# Review of nanobody variants against a DUF6455 domain-containing protein

The target was a DUF6455 domain-containing protein from Rhodobacterales.

Target sequence: MSDRETLRRHAGLVDKMATTLGVDLQEVAIEGSLRFDEISDAVLRCAECPNPGHCEAFLARYPAASKAPEYCRNTELLSRLIP

Starting nanobody (numbered sequentially, like the target): QVQLVETGGGLVQPGGSLRLSCTASGFTFSEYDMRWVRQAPGKGLEWLSGIVALLDIKTYADSVKGRFTISRDNAKNTLYLQMNSLQPDDTAVYFCAAERLTAPGGGRFTPSPPYWGQGTQVTVSS

Backbone model:
């Protein structure tokens, strides 16, 4: 899997995790709660996750959740954005 | 050869509108994060808006939120900035910039985009 494919996979996971936690990333970005640099940083942190398979299984099993799995590198960011 | 060319600047009255275009060549446009910045006379660069390529998420500075709209057309390799309700304080040279998200290695996204356009002058005056 190329670096571009890896980044694209993890960008998708960041978006799906946010959605599962009740966060619309585009909406919070428009509102100003999520900055341009924070989005790129979130994807890079997610790309460093050693367990994307478990994350994908969690997202497939739980269409909604109150918090991310404990291993999620974006827990701090996402908890700030949860309404 | 990489090139970013801004067009659509000009003179407009307060309350008016302009649409800026930034046409790119020499790189895979859809893979790059794109942004608009401006420089008012005698001032530093002010970041205005950006699109994160991997998520197609649009962001705006508070100073332009609600008045400016960023968009991109990947088929035309063109970035747009629709500017409404222009005020004299919006007078500046407007630049587009392109930067690709780098692979993890230090994890840090830098604020210095690798490619810049030449800029287009926007003047808002009575």
């Amino acid at each position: 899997m190329s670096d571009r494919e890896t980044l694209r996979r993890h960008a998708g996971l960041v978006d799906k995790m946010a959605t599962t936690l009740g966060v619309d990333l585009q909406e919070v970005a428009i509102e100003g709660s999520l900055r341009f640099d924070e989005i790129s940083d979130a994807v890079l942190r997610c790309a460093e996750c050693p367990n994307p398979g478990h994350c994908e299984a969690f997202l497939a099993r739980y269409p909604a959740a109150s918090k991310a799995p404990e291993y999620c590198r974006n827990t701090e960011l996402l908890s700030r954005l949860i309404p | 050869q990489v090139q970013l060319v801004e067009t659509g600047g000009g003179l407009v009255q307060p309350g008016g509108s302009l649409r800026l275009s930034c046409t790119a060549s020499g790189f895979t446009f859809s893979e790059y994060d794109m942004r608009w910045v401006r420089q008012a006379p005698g001032k530093g660069l002010e970041w205005l808006s950006g699109i994160v390529a991997l998520l197609d998420i649009k962001t705006y500075a508070d100073s332009v939120k609600g008045r400016f709209t960023i968009s991109r057309d990947n088929a035309k390799n063109t970035l747009y900035l629709q500017m409404n309700s222009l005020q004299p304080d919006d007078t500046a040279v407007y630049f587009c910039a392109a930067e690709r998200l780098t692979a993890p290695g230090g994890g840090r996204f830098t604020p210095s985009p690798p490619y810049w356009g030449q800029g287009t002058q926007v003047t808002v005056s009575s």

All structures and binding outcomes described here were computed, and none was measured.

## Round 1: G50V

Gly50, in the binder's framework, only grazed target Phe36. The valine variant ranked worse than the starting design. Val50 packed against Phe36 and binder Arg108 gained a salt bridge to target Asp41, but binder Asp33 lost contact with Phe36. The added side chain may have crowded the residues around the ring.

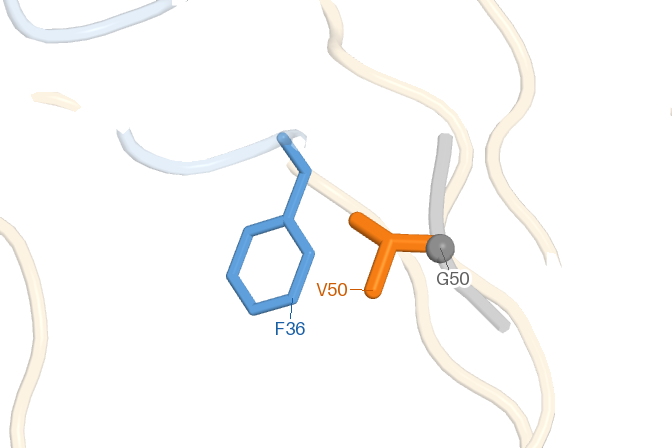
G50V beside target Phe36, with the old residue in gray, the new one in orange and the target's in blue. The close-ups each come from a single predicted structure, whose polar contacts are dashed; the discussion ignores those that don't recur across predictions.

## Round 2: L101I

Leu101 in CDR3 lay against target Leu7, Ser40, Val43 and Leu44. Isoleucine was predicted to impair binding. It reached only Leu7 and Val43, suggesting that a side chain branched near the backbone fitted this largely hydrophobic patch less well.

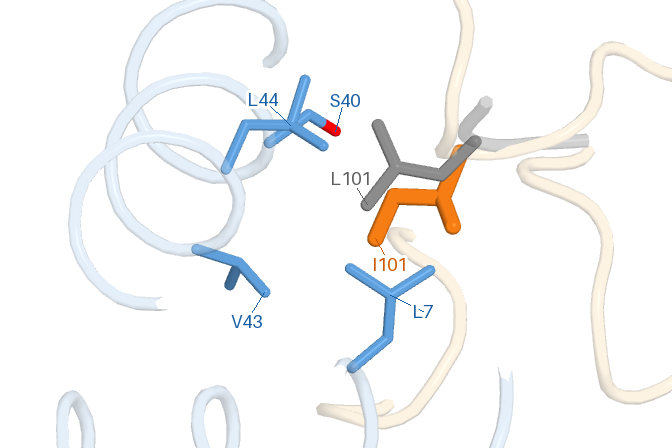
L101I with target Leu7, Ser40, Val43 and Leu44.

## Round 3: D56N

Asp56 in CDR2 made marginal contact with target Gln26. Asparagine ranked better, and this variant became the incumbent. The local contact stayed marginal, while binder Arg108 gained a salt bridge to target Glu48 and binder Leu101 left target Ser40. Removing a negative charge may have helped, although the contacts at position 56 did not explain the gain.

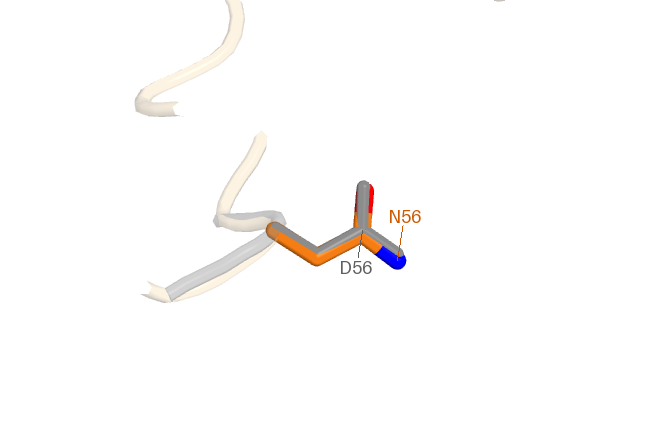
D56N, with no target residue near enough to draw.

## Round 4: P104A

Pro104 in CDR3 had no persistent contact with the target. Alanine was predicted to boost binding and was carried forward, making D56N/P104A the incumbent. Ala104 found no lasting partner either. One possibility is that removing proline's backbone constraint let the loop settle more easily.

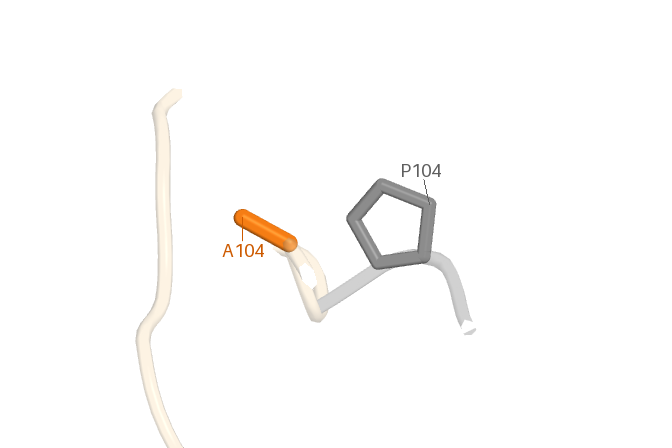
P104A, with the old binder superimposed on the new pose and no target residue close enough to show.

## Round 5: E31Y

The binder's Glu31, in CDR1, rested against target Arg4. Tyrosine ranked far worse than the incumbent. It kept that contact and hydrogen-bonded to target Arg8, and further contacts formed elsewhere. However, binder Lys65 lost its hydrogen bond to the backbone of target Glu31, and binder Leu101 left target Val43. Giving up an acid near the target's arginines, or accommodating a bulky ring, may have outweighed the gains.

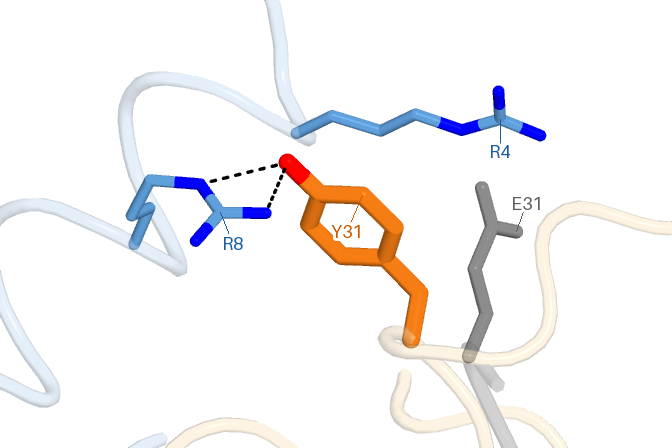
E31Y with target Arg4 and Arg8.

## Round 6: G50D

Framework Gly50, at the edge of target Phe36, was this time replaced by aspartate. The substitution was predicted to diminish binding greatly. The complex could not be modelled reliably, so no new contacts could be assigned. Together with the valine result, this suggested little room for a side chain, and perhaps an added cost for burying a charge.

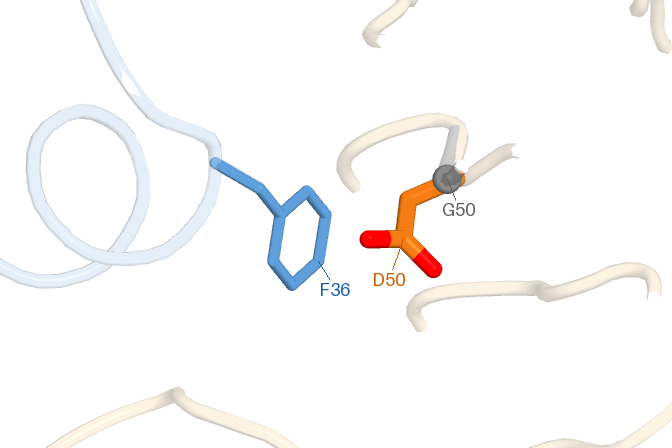
G50D with target Phe36.

## Round 7: T59L

Thr59 in CDR2 packed against target Phe36. With leucine, the design ranked about the same, and the incumbent stayed. Leu59 spread across target Ala29, Arg35, Phe36 and Ile39, but binder Trp47 lost Phe36 and binder Lys65 lost its bond to the backbone of target Glu31, among other shifts. Gains and losses may have cancelled.

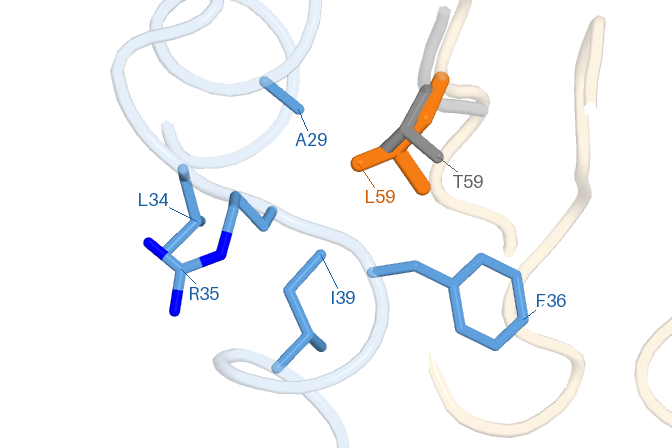
T59L with target Ala29, Leu34, Arg35, Phe36 and Ile39.

## Round 8: R35N

The binder's Arg35, in CDR1, only brushed target Phe36 in the incumbent. Asparagine left predicted binding essentially unchanged and was not kept. Asn35 packed against the ring and binder Leu54 gained target Ala11, while binder Pro111 lost target Leu44. Arginine's length and charge appeared dispensable here.

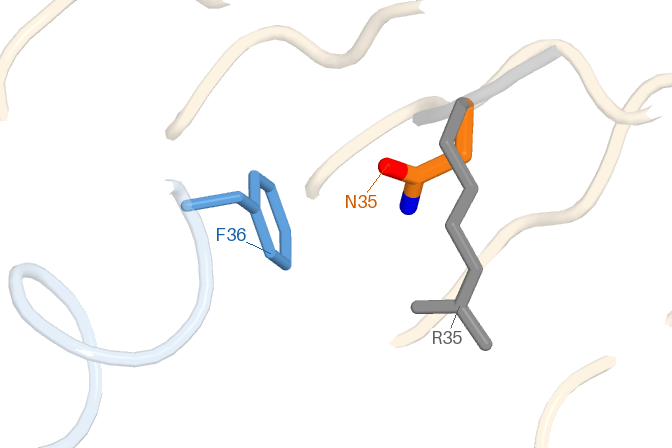
R35N with target Phe36.

## Round 9: A103Y

Ala103 in CDR3 scarcely reached target Asp3. Tyrosine ranked about level with the incumbent, which was retained. Tyr103 lay against target Thr6, Leu7, Leu44, Ala47 and Glu48, hydrogen-bonding to Glu48 and the Ala47 backbone. Meanwhile, binder Leu101 and Pro111 lost target Val43 and Leu44, respectively, so the ring may have traded existing packing for its own.

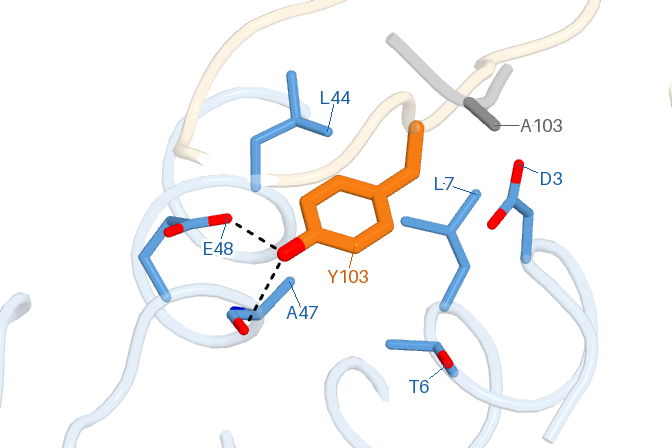
A103Y with target Asp3, Thr6, Leu7, Leu44, Ala47 and Glu48.

## Round 10: L55T

Leu55 in CDR2 sat against target Ala11 and Asp15. Threonine was predicted to diminish binding. It made only glancing contact with target Ala11 and Ile39, and was probably too short and polar to cover the helix surface as leucine had.

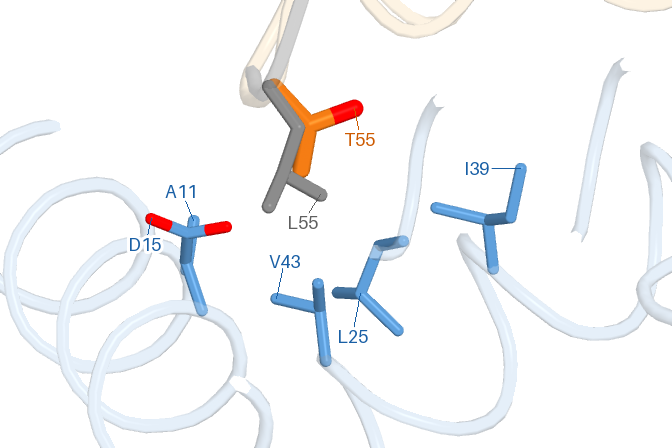
L55T with target Ala11, Asp15, Leu25, Ile39 and Val43.

## Round 11: D33A

Asp33 in CDR1 packed against target Phe36 and hydrogen-bonded to target Ser40. The alanine variant ranked worse. Ala33 still touched Phe36 but could not bond to Ser40, a likely source of the penalty. Nearby packing also shifted, with binder Arg35 replacing Trp47 on the Phe36 ring and binder Leu54 moving from target Arg8 to Ala11.

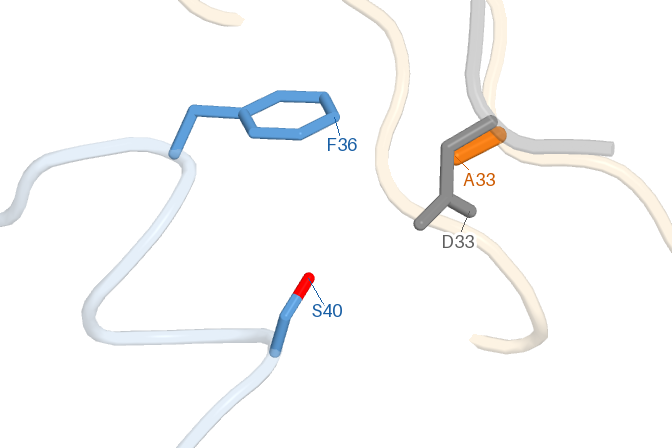
D33A with target Phe36 and Ser40.

## Round 12: S30D

Ser30 in CDR1 had no consistent partner on the target. Aspartate was predicted to impair binding severely. Although it formed a salt bridge with target Arg8, binder Lys65 lost its bond to the backbone of target Glu31, and binder Pro111 lost target Leu44. The new pairing may have pulled the binder slightly out of position, but the contacts did not clearly explain so large a drop.

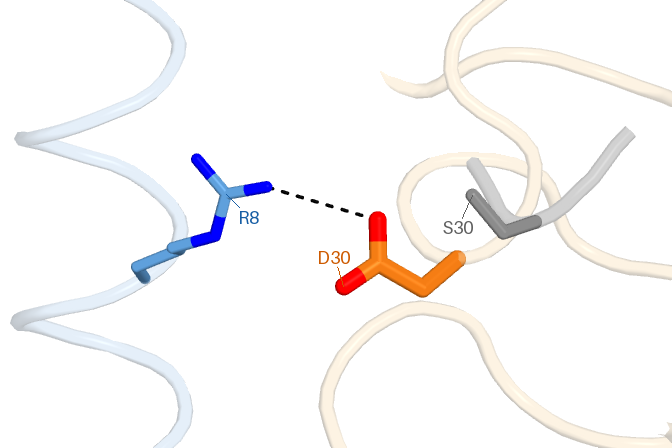
S30D with target Arg8.

## Round 13: L54T

Leu54 in CDR2 lay across target Leu7 and Arg8. Substituting threonine made the design rank far worse. Thr54 packed only against target Ala11, and binder Leu101 and Pro111 lost target Val43 and Leu44. Leucine's nonpolar reach probably helped seat the binder on this helix, with consequences for CDR3 as well.

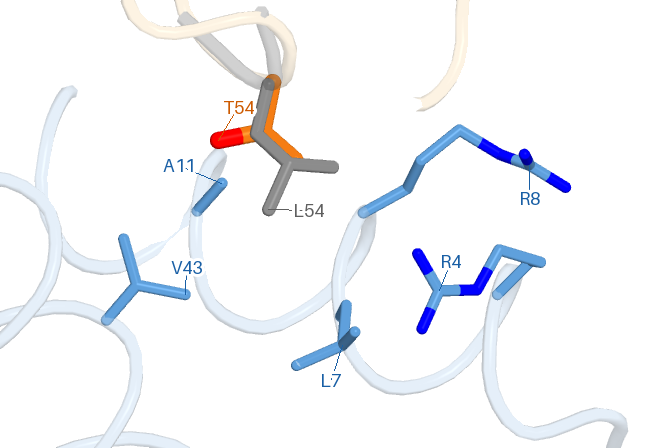
L54T with target Arg4, Leu7, Arg8, Ala11 and Val43.

## Round 14: P111R

Pro111 in CDR3 rested on target Leu44. Arginine was predicted to improve binding, and D56N/P104A/P111R became the incumbent. Arg111 formed a salt bridge with target Asp41 and a hydrogen bond to the backbone of target Asp37. Binder Arg35 and Leu54 also gained packing against target Phe36 and Ala11, respectively. A long, positive side chain apparently suited this acidic stretch of helix and reached it without displacing its neighbours.

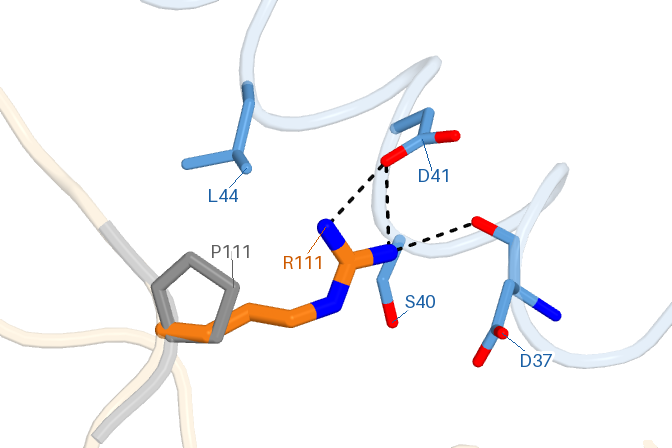
P111R with target Asp37, Ser40, Asp41 and Leu44.

## Round 15: K58V

Lys58 in CDR2 hydrogen-bonded through its backbone to target Gln26. Valine made no appreciable difference to the ranking and was not adopted. The bond persisted, as expected for an interaction that did not use the side chain.

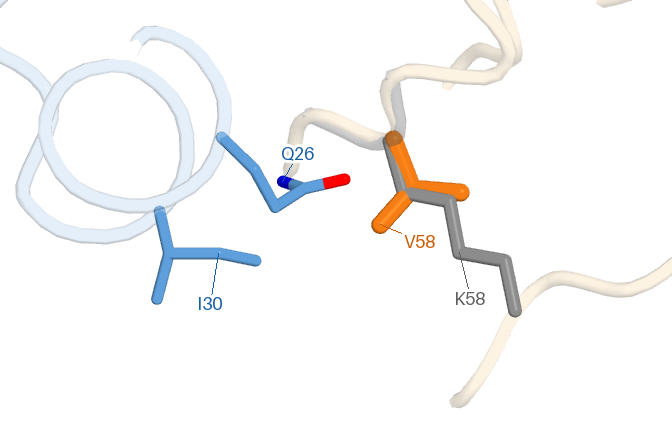
K58V with target Gln26 and Ile30.

## Round 16: L54Q

In the incumbent, binder Leu54 now touched target Arg4, Leu7, Arg8 and Ala11. Glutamine ranked worse. It retained only Ala11, and polar contacts rearranged: target Arg4 paired with binder Glu31 but came near the like-charged binder Arg100, while target Ser40 bonded to binder Arg111 instead of Asp33. As with threonine, a polar side chain seemed a poor replacement for leucine, even at greater length.

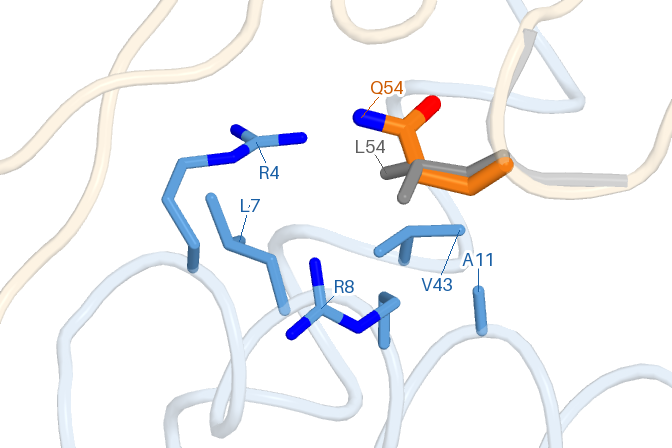
L54Q with target Arg4, Leu7, Arg8, Ala11 and Val43.

## Round 17: R35K

Binder Arg35 by now packed against target Phe36. Lysine was predicted to bind about equally well, so arginine stayed. Lys35 only skimmed the ring. Like the asparagine result, this suggested that the exact contact made here mattered little.

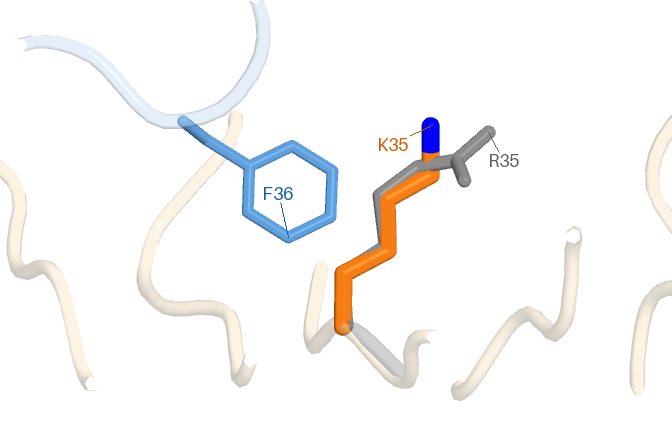
R35K with target Phe36.

## Round 18: T102R

Thr102 in CDR3 made slight contact with target Leu7. The arginine variant ranked on a par with the incumbent and was set aside. Arg102 engaged Leu7 no more closely, and its charge apparently found no partner.

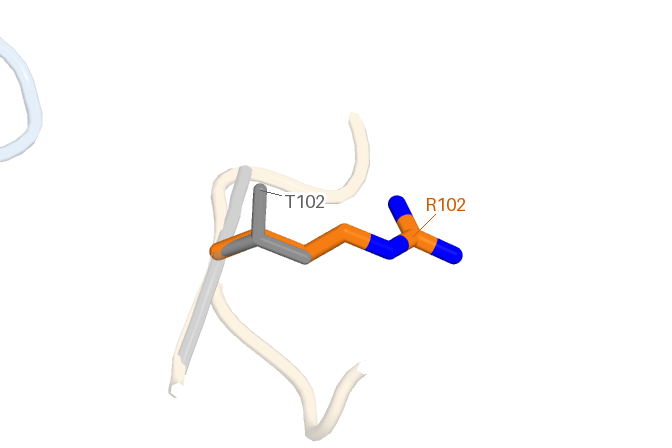
T102R, with no target residue within drawing range.

## Round 19: F109E

Phe109 in CDR3 covered target Asp3, Thr6, Leu7 and Ala47. Glutamate was predicted to impair binding. It merely grazed target Leu44, and among other shifts, binder Leu101 lost target Leu7. The likely cost was the loss of aromatic packing, perhaps compounded by a negative charge near target Asp3 and Glu48.

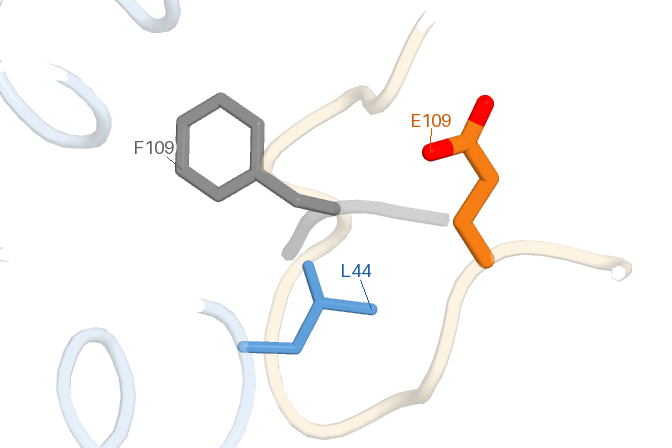
F109E with target Leu44, the old binder superimposed on the new pose.

## The best design and what the target favors

The best design carried D56N/P104A/P111R. It ranked far better than the start, and its interface was modelled with confidence.

Final sequence: QVQLVETGGGLVQPGGSLRLSCTASGFTFSEYDMRWVRQAPGKGLEWLSGIVALLNIKTYADSVKGRFTISRDNAKNTLYLQMNSLQPDDTAVYFCAAERLTAAGGGRFTRSPPYWGQGTQVTVSS

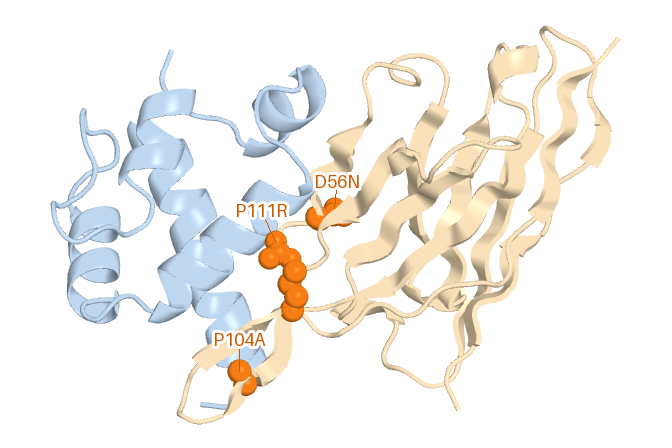
The final complex, with the target in pale blue, the binder in pale orange and the side chains changed by D56N/P104A/P111R as orange spheres.

The predictions favored large nonpolar side chains against the target's helices. Binder Leu54, Leu55, Leu101 and Phe109 together covered target Leu7, Ala11, Val43, Leu44 and Ala47, and every replacement tried at those positions ranked worse. Target Phe36 was surrounded by binder Asp33, Arg35, Trp47, Val52 and Thr59, with glycine preferred at nearby position 50. Binder Ile57 and Tyr60 extended the packing to target Leu25 and Ile30, although neither was varied.

Among polar contacts, the predictions favored aspartate at binder position 33, facing target Ser40, and arginine at 111, facing target Asp37 and Asp41. They also preferred asparagine to aspartate at 56 and alanine to proline at 104, despite little direct contact. Binder positions 35, 58, 59, 102 and 103 tolerated the substitutions tried, without benefit.

The predictions argued against polar replacements at binder positions 54, 55 and 109, isoleucine at 101, added bulk or charge at 50, aspartate at 30 and tyrosine at 31. Extra contacts alone were a poor guide, since they often came at the expense of existing ones.